Designing a nanobody against a Vibrionales methyltransferase

A binder for this SAM-dependent methyltransferase from Vibrionales faces a largely helical surface where hydrophobic side chains lie among acidic and basic ones. The chemical problem is to cover the nonpolar parts while leaving nearby charges access to water or a suitable partner. All structures and outcomes here were predicted by computation, and none was checked by experiment.

The target sequence, possibly one domain of the protein, was: MVTDNFFYNAELYRDYSELVIERQMRGSDLLICCLDTGQYYDSFSLAMLHSYYEQKTEMISSGFCRIMSLVDNNSFRKINCKGNFKERLFSNTRGELAEYLESNKVKMKNSHFSINRKIENKITFNNFDHVNFNQYNSRLDAIVIASLTNEYHDIVRKYAQDILIPGGHVFICDNSHALELKGMRCLKKGVYVRV

The starting nanobody, which served as the first working design, was: QVQLVESGGGLVQAGGSLRLSCTASGRSISGFVMAWFRQAPGKERDRVSAISSTGGYTWYHDSVKGRFTISRDNAKNTVYLQMNSLKPEDTAVYYCAAAGLSPENPLDIELYWGQGTQVTVSS

Predicted complex (target, then binder):
Amino acid sequence: MVTDNFFYNAELYRDYSELVIERQMRGSDLLICCLDTGQYYDSFSLAMLHSYYEQKTEMISSGFCRIMSLVDNNSFRKINCKGNFKERLFSNTRGELAEYLESNKVKMKNSHFSINRKIENKITFNNFDHVNFNQYNSRLDAIVIASLTNEYHDIVRKYAQDILIPGGHVFICDNSHALELKGMRCLKKGVYVRV
Amino acid sequence: QVQLVESGGGLVQAGGSLRLSCTASGRSISGFVMAWFRQAPGKERDRVSAISSTGGYTWYHDSVKGRFTISRDNAKNTVYLQMNSLKPEDTAVYYCAAAGLSPENPLDIELYWGQGTQVTVSS
């Protein structure tokens, strides 16, 4: 089981963060697609991380991040409380970052929390059956996959080379298998770049 | 802790060239995205160029593309900005910046700035 908390796969999130830093140094907007689970840990992890980095690098950041969070139709229909989480510590965070993240929890009933609306607003939620992926022709900076299901494998295999910008990345948080993706070069297990 | 020191600035005539250097101390720049910014009098700080931690990707603001070249030499812990075909509008204080992940706090970033070096391009 790979994704059962925020920031669970530290190595992959470090690789992702290096891409983000490079784009922020250029002042570029970031368009991210997250193929998520029904728990939304990775969509919210991405949003929280971007929010922190935007604050931390305000002097040089002129872009913003938009995250399209996609799940299967069943999970999407069940989402009664998008961003309603049982109280927990975030994985793989310390110091100023951890303090920032904790300060953005909004207390809810039954020892649950939501994430500050400013951060949540970076995310647009949908199901992948209703998305026309062709509209993203060479516009996405990254695709982040929380758990590689057959459906997500098919989506990435079919669309990744066309919807990512050159130099755009695929990150697979559950790193159980190496993949061959058309038009992509594997940099390491779970990390691919469009040539 | 990383300290960045720029050098190579000065007065040059339009059409001329300068090479700026930014040398880091404290830690290796091999894990950092390096960038040059500039700030003209009365203006906000602008991006000039950036280079990825591996050197595999470079970026240039349109106003300098084709005239300026960023490079890095990790063995010397130095990043360079070669500035050719200089124009009066290139006059500014040039700053080196380094951004990278913290070795101590997972997923945290560190951002360091140099003190700047003056470049003046006369007509």
């Amino acid at each position: 089981m790979v994704t059962d908390n925020f920031f669970y796969n530290a190595e992959l999130y470090r690789d992702y963060s290096e891409l983000v830093i490079e784009r922020q140094m250029r002042g570029s907007d970031l368009l991210i697609c997250c193929l998520d689970t029904g728990q939304y840990y990775d969509s919210f992890s991405l949003a929280m991380l971007h929010s922190y980095y935007e604050q931390k690098t305000e002097m040089i950041s002129s872009g913003f991040c938009r995250i399209m969070s996609l799940v299967d139709n069943n999970s999407f229909r069940k989402i009664n409380c998008k961003g309603n989480f049982k109280e927990r510590l975030f994985s793989n965070t310390r110091g100023e970052l951890a303090e920032y993240l904790e300060s953005n929890k909004v207390k809810m009933k039954n020892s649950h929390f939501s994430i500050n609306r400013k951060i949540e607003n970076k995310i647009t939620f949908n199901n992948f059956d209703h998305v026309n992926f062709n509209q993203y022709n060479s516009r996405l900076d990254a695709i982040v996959i929380a758990s590689l299901t057959n459906e997500y494998h098919d989506i990435v295999r079919k669309y990744a080379q066309d919807i990512l910008i050159p130099g755009g990345h695929v990150f697979i948080c559950d790193n159980s298998h190496a993949l061959e993706l058309k038009g992509m070069r594997c940099l390491k297990k779970g990390v691919y770049v469009r040539v | 802790q990383v300290q960045l020191v720029e050098s190579g600035g000065g007065l040059v005539q339009a059409g001329g060239s300068l090479r700026l250097s930014c040398t880091a101390s404290g830690r290796s720049i091999s894990g950092f995205v390096m960038a040059w910014f500039r700030q003209a009098p009365g203006k906000e700080r602008d991006r000039v160029s950036a280079i990825s931690s591996t050197g595999g990707y470079t970026w240039y603001h349109d106003s300098v593309k084709g005239r300026f070249t960023i490079s890095r030499d990790n063995a010397k812990n130095t990043v360079y900005l070669q500035m050719n075909s200089l124009k009066p509008e290139d006059t500014a204080v040039y700053y080196c910046a380094a951004a990278g992940l913290s070795p101590e706090n997972p997923l945290d970033i560190e951002l360091y700035w140099g003190q700047g070096t003056q470049v003046t391009v006369s007509s």

Numbering runs sequentially along each chain and follows no antibody scheme. In the starting model, the binder's CDR3 loop reached across the target's Tyr13, Arg14, Ile21 and Tyr53. CDR1 and CDR2 lay near the target's Glu22, and framework residues met its Ile60.

The first trial, L107V in CDR3, reduced predicted binding. The binder's Leu107 had rested against the target's Phe7, Tyr13 and Arg14, with a backbone hydrogen bond to Tyr53. Valine kept that bond and Tyr13 and picked up Leu97, but lost Phe7 and Arg14. It was probably too short to span this partly aromatic pocket.

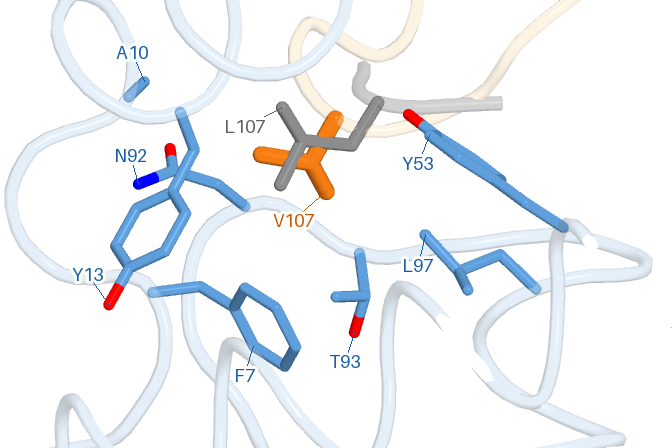
L107V near the target's Phe7, Tyr13 and Tyr53, with the old side chain gray, the new one orange and target residues blue. Here and below, any dashes link polar atoms that lie close in one sampled model; the text counts only contacts that most of the models share.

With L107W, predicted binding was also reduced. Tryptophan reached the target's Ala10, Thr93 and Leu97 and hydrogen-bonded to the backbone of Asn92, but it left Arg14. Next door, the binder's Asp108 lost its salt bridge to the target's Lys56. The large ring may have fitted only by disturbing the loop.

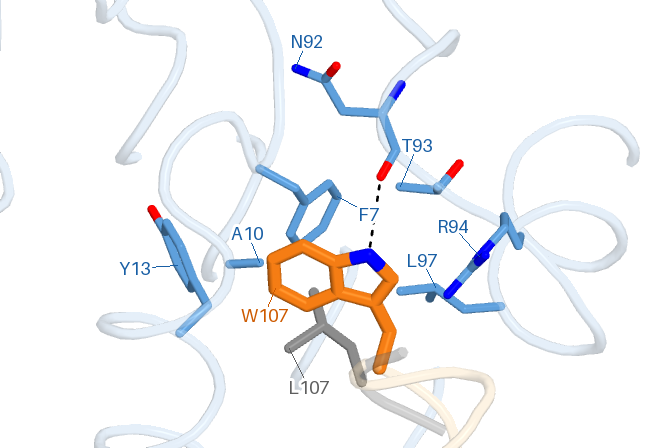
L107W beside the target's Phe7, Ala10, Tyr13 and Leu97.

The CDR3 combination L101H/P106E/L107T greatly reduced predicted binding. The binder's Glu106 formed a salt bridge with the target's Arg14, but histidine gave up the contacts Leu101 had made with the target's Glu18 and Ile21. The binder's Asp108 again lost its salt bridge. The new polar interactions perhaps could not repay the lost hydrophobic cover, although no single substitution could be blamed.

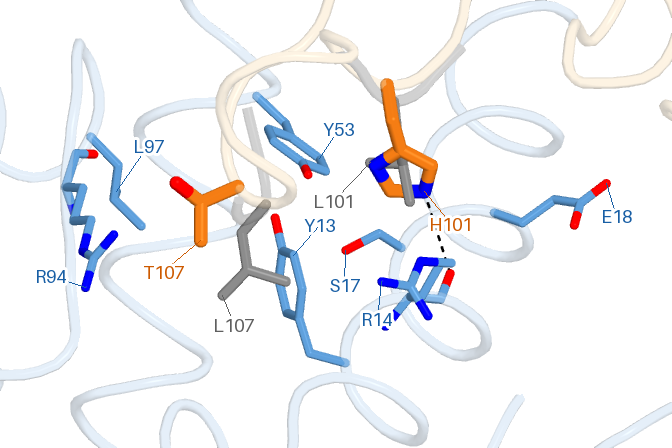
L107T and L101H with the target's Tyr13, Arg14, Ser17 and Glu18.

G100A/L101Y/I109L, also in CDR3, was expected to hurt severely. No reliable complex emerged, so the new contacts were unknown. The binder's Gly100, Leu101 and Ile109 had all bordered the target's Ile21, and extra bulk there may have crowded the helix.

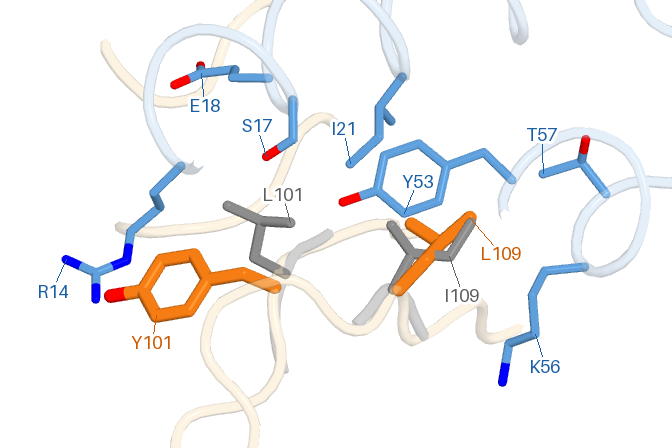
I109L and L101Y around the target's Arg14, Ile21 and Tyr53.

Predicted binding was sharply reduced by G100S/L107F. Serine, like glycine, only grazed the target's Ile21. Phenylalanine traded the target's Phe7 and Arg14 for Ala10, Thr93 and Leu97, and the binder's Asp108 salt bridge disappeared, much as with tryptophan. Replacing a flexible glycine might also have strained the loop.

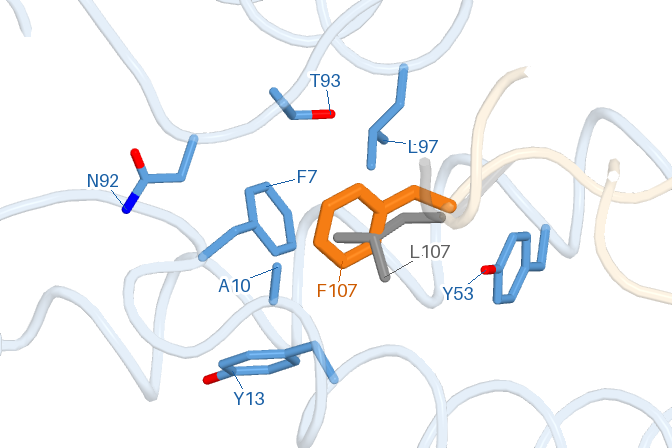
L107F among the target's Phe7, Tyr13, Thr93 and Leu97.

L107N/L111M was expected to hurt. Methionine preserved the contacts of the binder's Leu111 with the target's Thr57 and Ile60. Asparagine retained only the target's Tyr13, losing even the backbone bond to Tyr53, and the neighbouring salt bridge broke. A polar amide in a nonpolar pocket seemed the likelier cause.

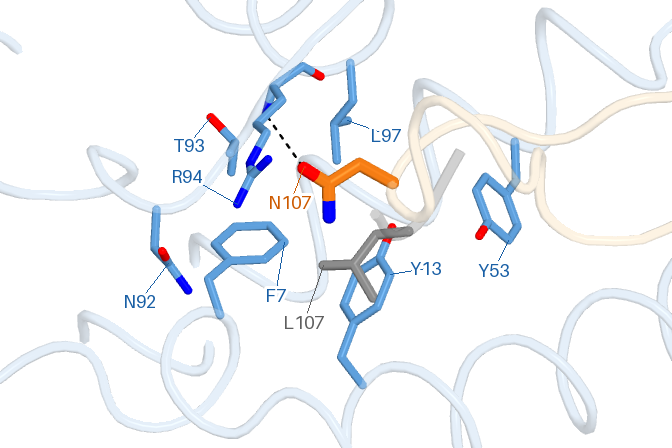
L107N near the target's Phe7, Tyr13 and Tyr53.

P106T left predicted binding essentially unchanged. The binder's proline had leaned on the target's Arg94, whereas threonine made a backbone hydrogen bond to Arg14. The exchange appeared to be even, and the working design kept proline.

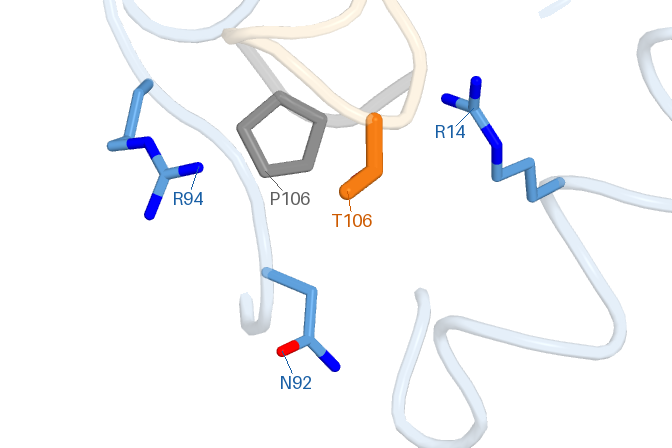
P106T with the target's Arg14, Asn92 and Arg94.

The CDR3 pair S102Y/D108F greatly reduced predicted binding and gave no dependable binding geometry. The binder's Ser102 had only brushed the target's Arg14. Its Asp108, though close to the like-charged target Glu96, had bonded to the target's Tyr52 and Lys56. Phenylalanine can make neither polar interaction, but either new ring could have been disruptive.

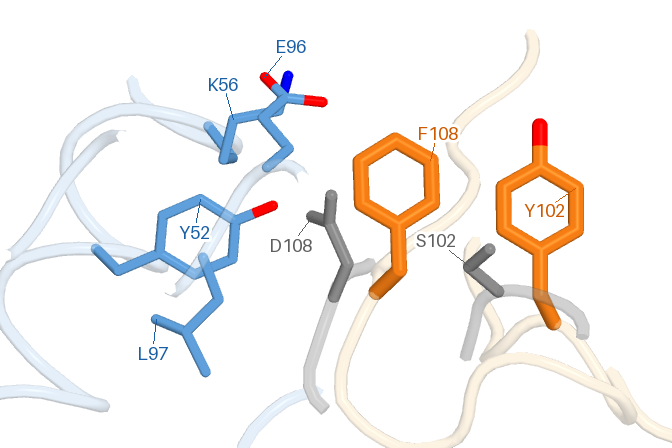
D108F and S102Y, shown with the target's Tyr52, Lys56 and Glu96.

A35W/A99L, in CDR1 and CDR3, improved predicted binding and became the working design. Both alanines had offered little beyond contact with the target's Met25. Tryptophan now covered the target's Gln24, Met25 and Ile60, while leucine reached Ile21, Gln24 and Thr57. Together they probably filled spare room between the target's helices, outweighing the loss of hydrogen bonds from the binder's Arg47 to the target backbone.

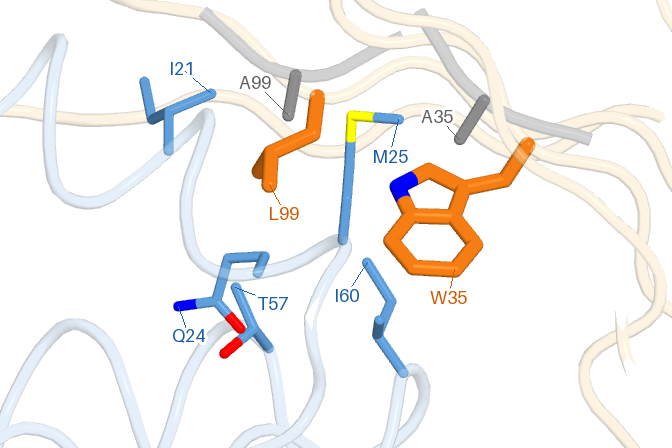
A99L and A35W against the target's Ile21, Gln24, Met25, Thr57 and Ile60.

V33E in CDR1 was expected to hurt badly. Valine had touched the target's Ile21, Glu22 and Met25. Glutamate lost these contacts and placed a negative charge beside that same Glu22, while the binder's Ser53 lost its hydrogen bond to it. Charge repulsion was a plausible explanation.

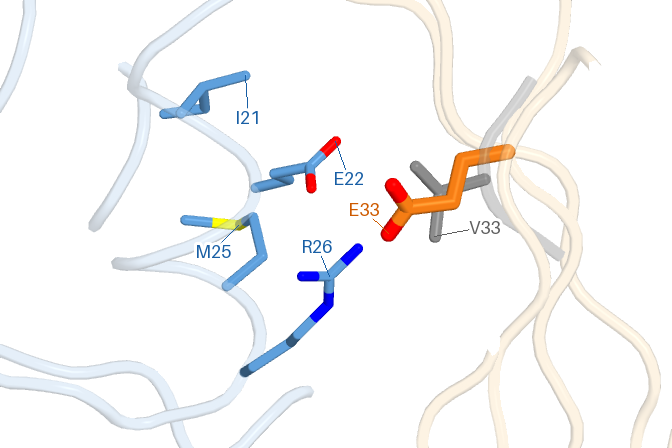
V33E near the target's Ile21, Glu22 and Met25.

For I109L/L111E, predicted binding was about unchanged, and the pair was not kept. Leucine held the same target partners as isoleucine: Ile21, Tyr53 and Lys56. Glutamate hydrogen-bonded to the target's Thr57 and touched Met59, and the binder's Arg45 gained a salt bridge to the target's Glu58. However, binder positions 35, 37 and 111 all lost the target's Ile60, so polar gains may have been offset by lost hydrophobic contact.

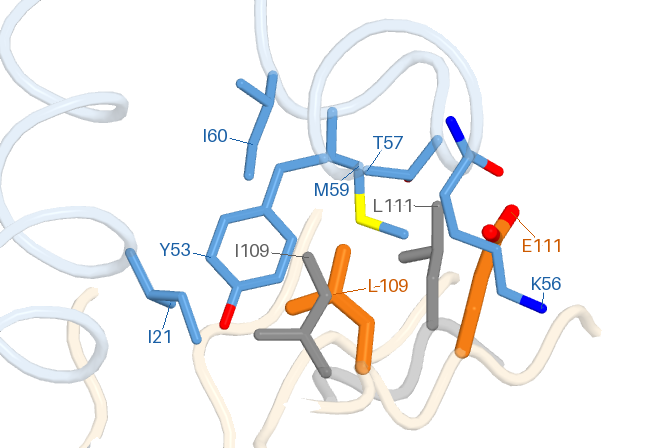
I109L and L111E with the target's Ile21, Tyr53, Thr57 and Ile60.

A large reduction in predicted binding followed L99A/L107Q/I109D, which could not be placed on the target with any certainty. The old side chains had covered the target's Ile21, Tyr13 and Tyr53. Shrinking one and making the others polar or charged probably stripped away much of CDR3's hydrophobic face.

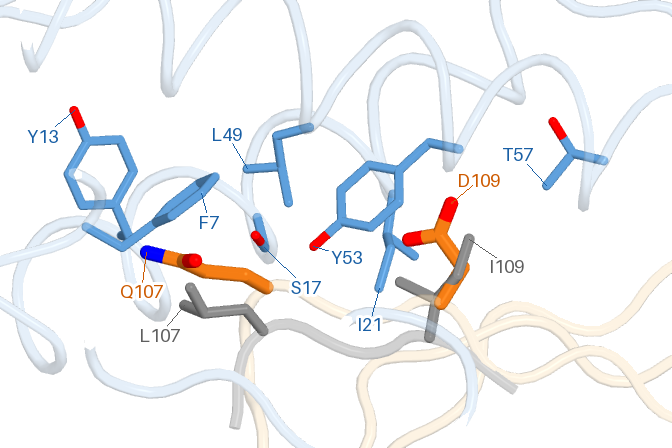
L107Q and I109D near the target's Tyr13, Ile21 and Tyr53, with the variant laid onto the earlier design's pose.

S52G in CDR2 left predicted binding much the same and was not adopted. Glycine gave up most of serine's contact with the target's Met25, while the binder's Ser53 gained a backbone hydrogen bond to the target's Glu22. The side chain at 52 seemed dispensable.

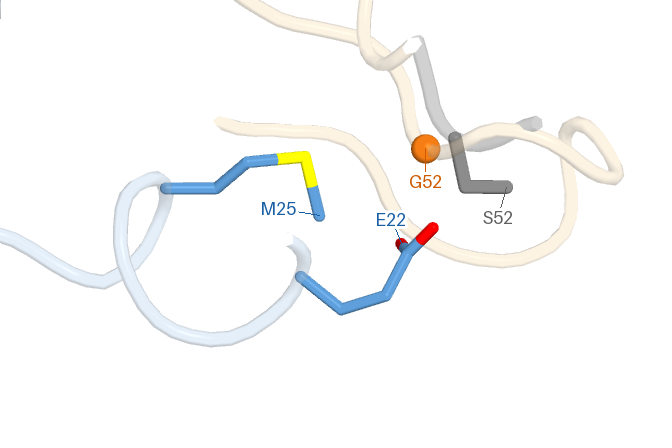
S52G beside the target's Glu22 and Met25.

Tried alone, I109L improved predicted binding, and it joined the working design. The side chain still met the target's Ile21, Tyr53 and Lys56, but the backbone hydrogen bond moved from Lys56 to Tyr52. Leucine branches farther from the backbone than isoleucine and may have let the loop settle better, though the contacts explained little. The result suggested that L111E had earlier cancelled this benefit.

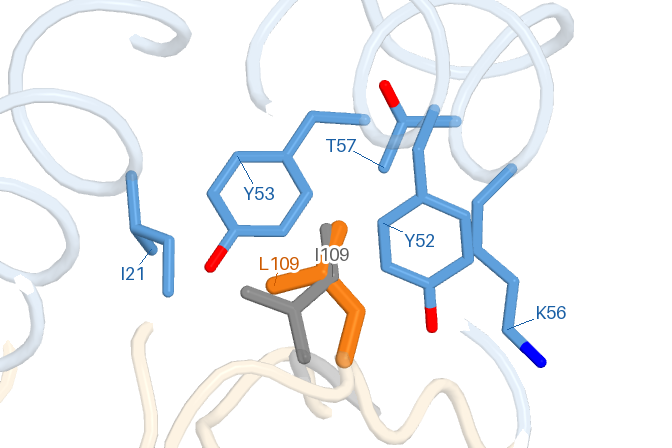
I109L among the target's Ile21, Tyr52, Tyr53 and Lys56.

Predicted binding was practically unchanged by V33S, so valine stayed. Serine lost most of valine's contact with the target's Ile21, Glu22 and Met25, while the binder's Tyr57 took up contact with Met25. Since a small neutral residue was tolerated, the earlier penalty for glutamate probably came from its charge or size more than from lost packing.

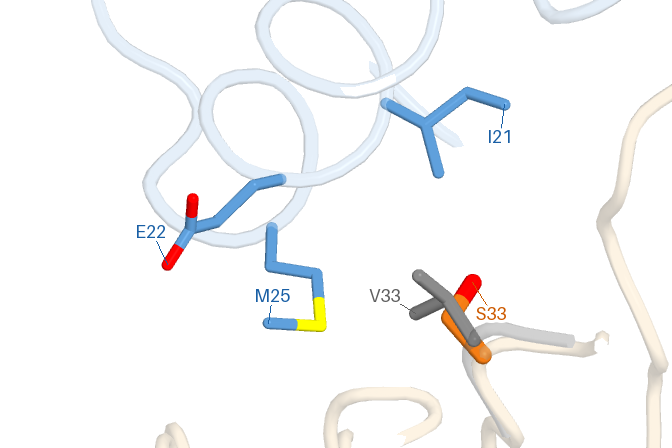
V33S near the target's Ile21, Glu22 and Met25.

Y57F/T58S in CDR2 was expected neither to help nor to hurt, and was set aside. The binder's Tyr57 by now made only glancing contact with the target's Glu22, Met25 and Arg26. Phenylalanine lay closer against the latter two, and position 58 remained marginal. Added nonpolar contact at this edge apparently counted for little.

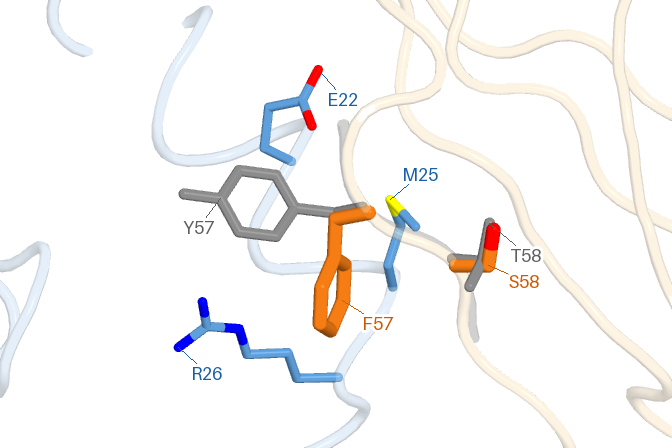
Y57F and T58S with the target's Glu22, Met25 and Arg26.

S53K/Y57K/P106L improved predicted binding and was carried forward. In CDR2, Ser53 and Tyr57 had been contributing little contact. Now the binder's Lys53 formed a salt bridge with the target's Glu18, and its Lys57 formed one with the target's Glu22. In CDR3, leucine extended proline's contact with the target's Arg14 to Ala10 and Glu11 and added a backbone hydrogen bond to Arg14. Complementary charge and wider coverage could both have helped, but their shares were not separated.

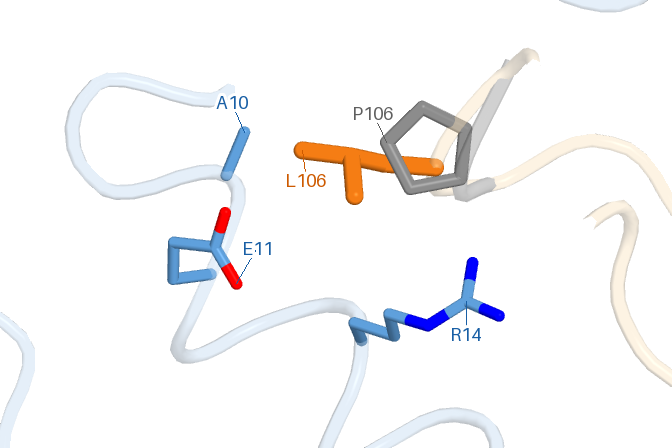
P106L against the target's Ala10, Glu11 and Arg14.

V33Q/L99D greatly reduced predicted binding. Glutamine kept the target's Met25 but lost Ile21. Aspartate made no lasting contact where leucine had met the target's Ile21 and Thr57. A charge in this hydrophobic region would be costly to take out of water, making L99D the likelier cause, though it was not tested alone.

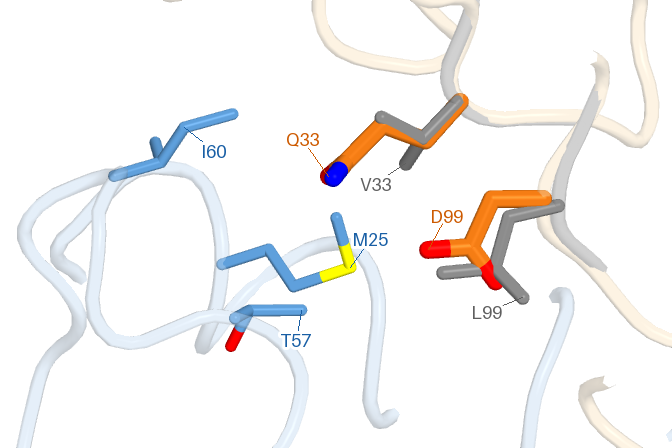
V33Q and L99D near the target's Met25, Thr57 and Ile60, with the old binder laid onto the new pose.

The best design overall carried A35W/S53K/Y57K/A99L/P106L/I109L. Its predicted binding was greatly improved over the start, and its interface was modelled with confidence.

Its sequence was: QVQLVESGGGLVQAGGSLRLSCTASGRSISGFVMWWFRQAPGKERDRVSAISKTGGKTWYHDSVKGRFTISRDNAKNTVYLQMNSLKPEDTAVYYCAALGLSPENLLDLELYWGQGTQVTVSS

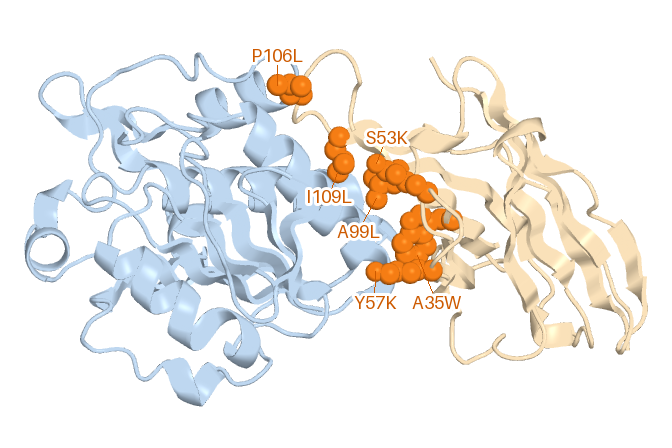
The whole final complex, with the target pale blue, the binder pale orange and side chains that differ from the start as orange spheres.

For this target, the predictions favored a hydrophobic centre over its Ile21, Met25, Tyr53 and Ile60, supplied by the binder's Trp35, Leu99, Leu101, Leu109 and Leu111. Leucine was also preferred at binder position 107, beside the target's Phe7 and Tyr13, where every smaller, larger or polar replacement, alone or in combination, reduced predicted binding. Around that centre, the favored design placed lysines at binder positions 53 and 57 opposite the target's Glu18 and Glu22, and leucine at 106 along its Ala10, Glu11 and Arg14. It kept the binder's Asp108, which ended up hydrogen-bonded to the backbone of the target's Glu96 and Leu97. Binder positions 33 and 52 tolerated small neutral residues. The predictions argued against an acid at 33 and, less certainly because the substitutions came in groups, against acids at 99 or 109, replacing Gly100, and aromatic rings at 101, 102 or 108.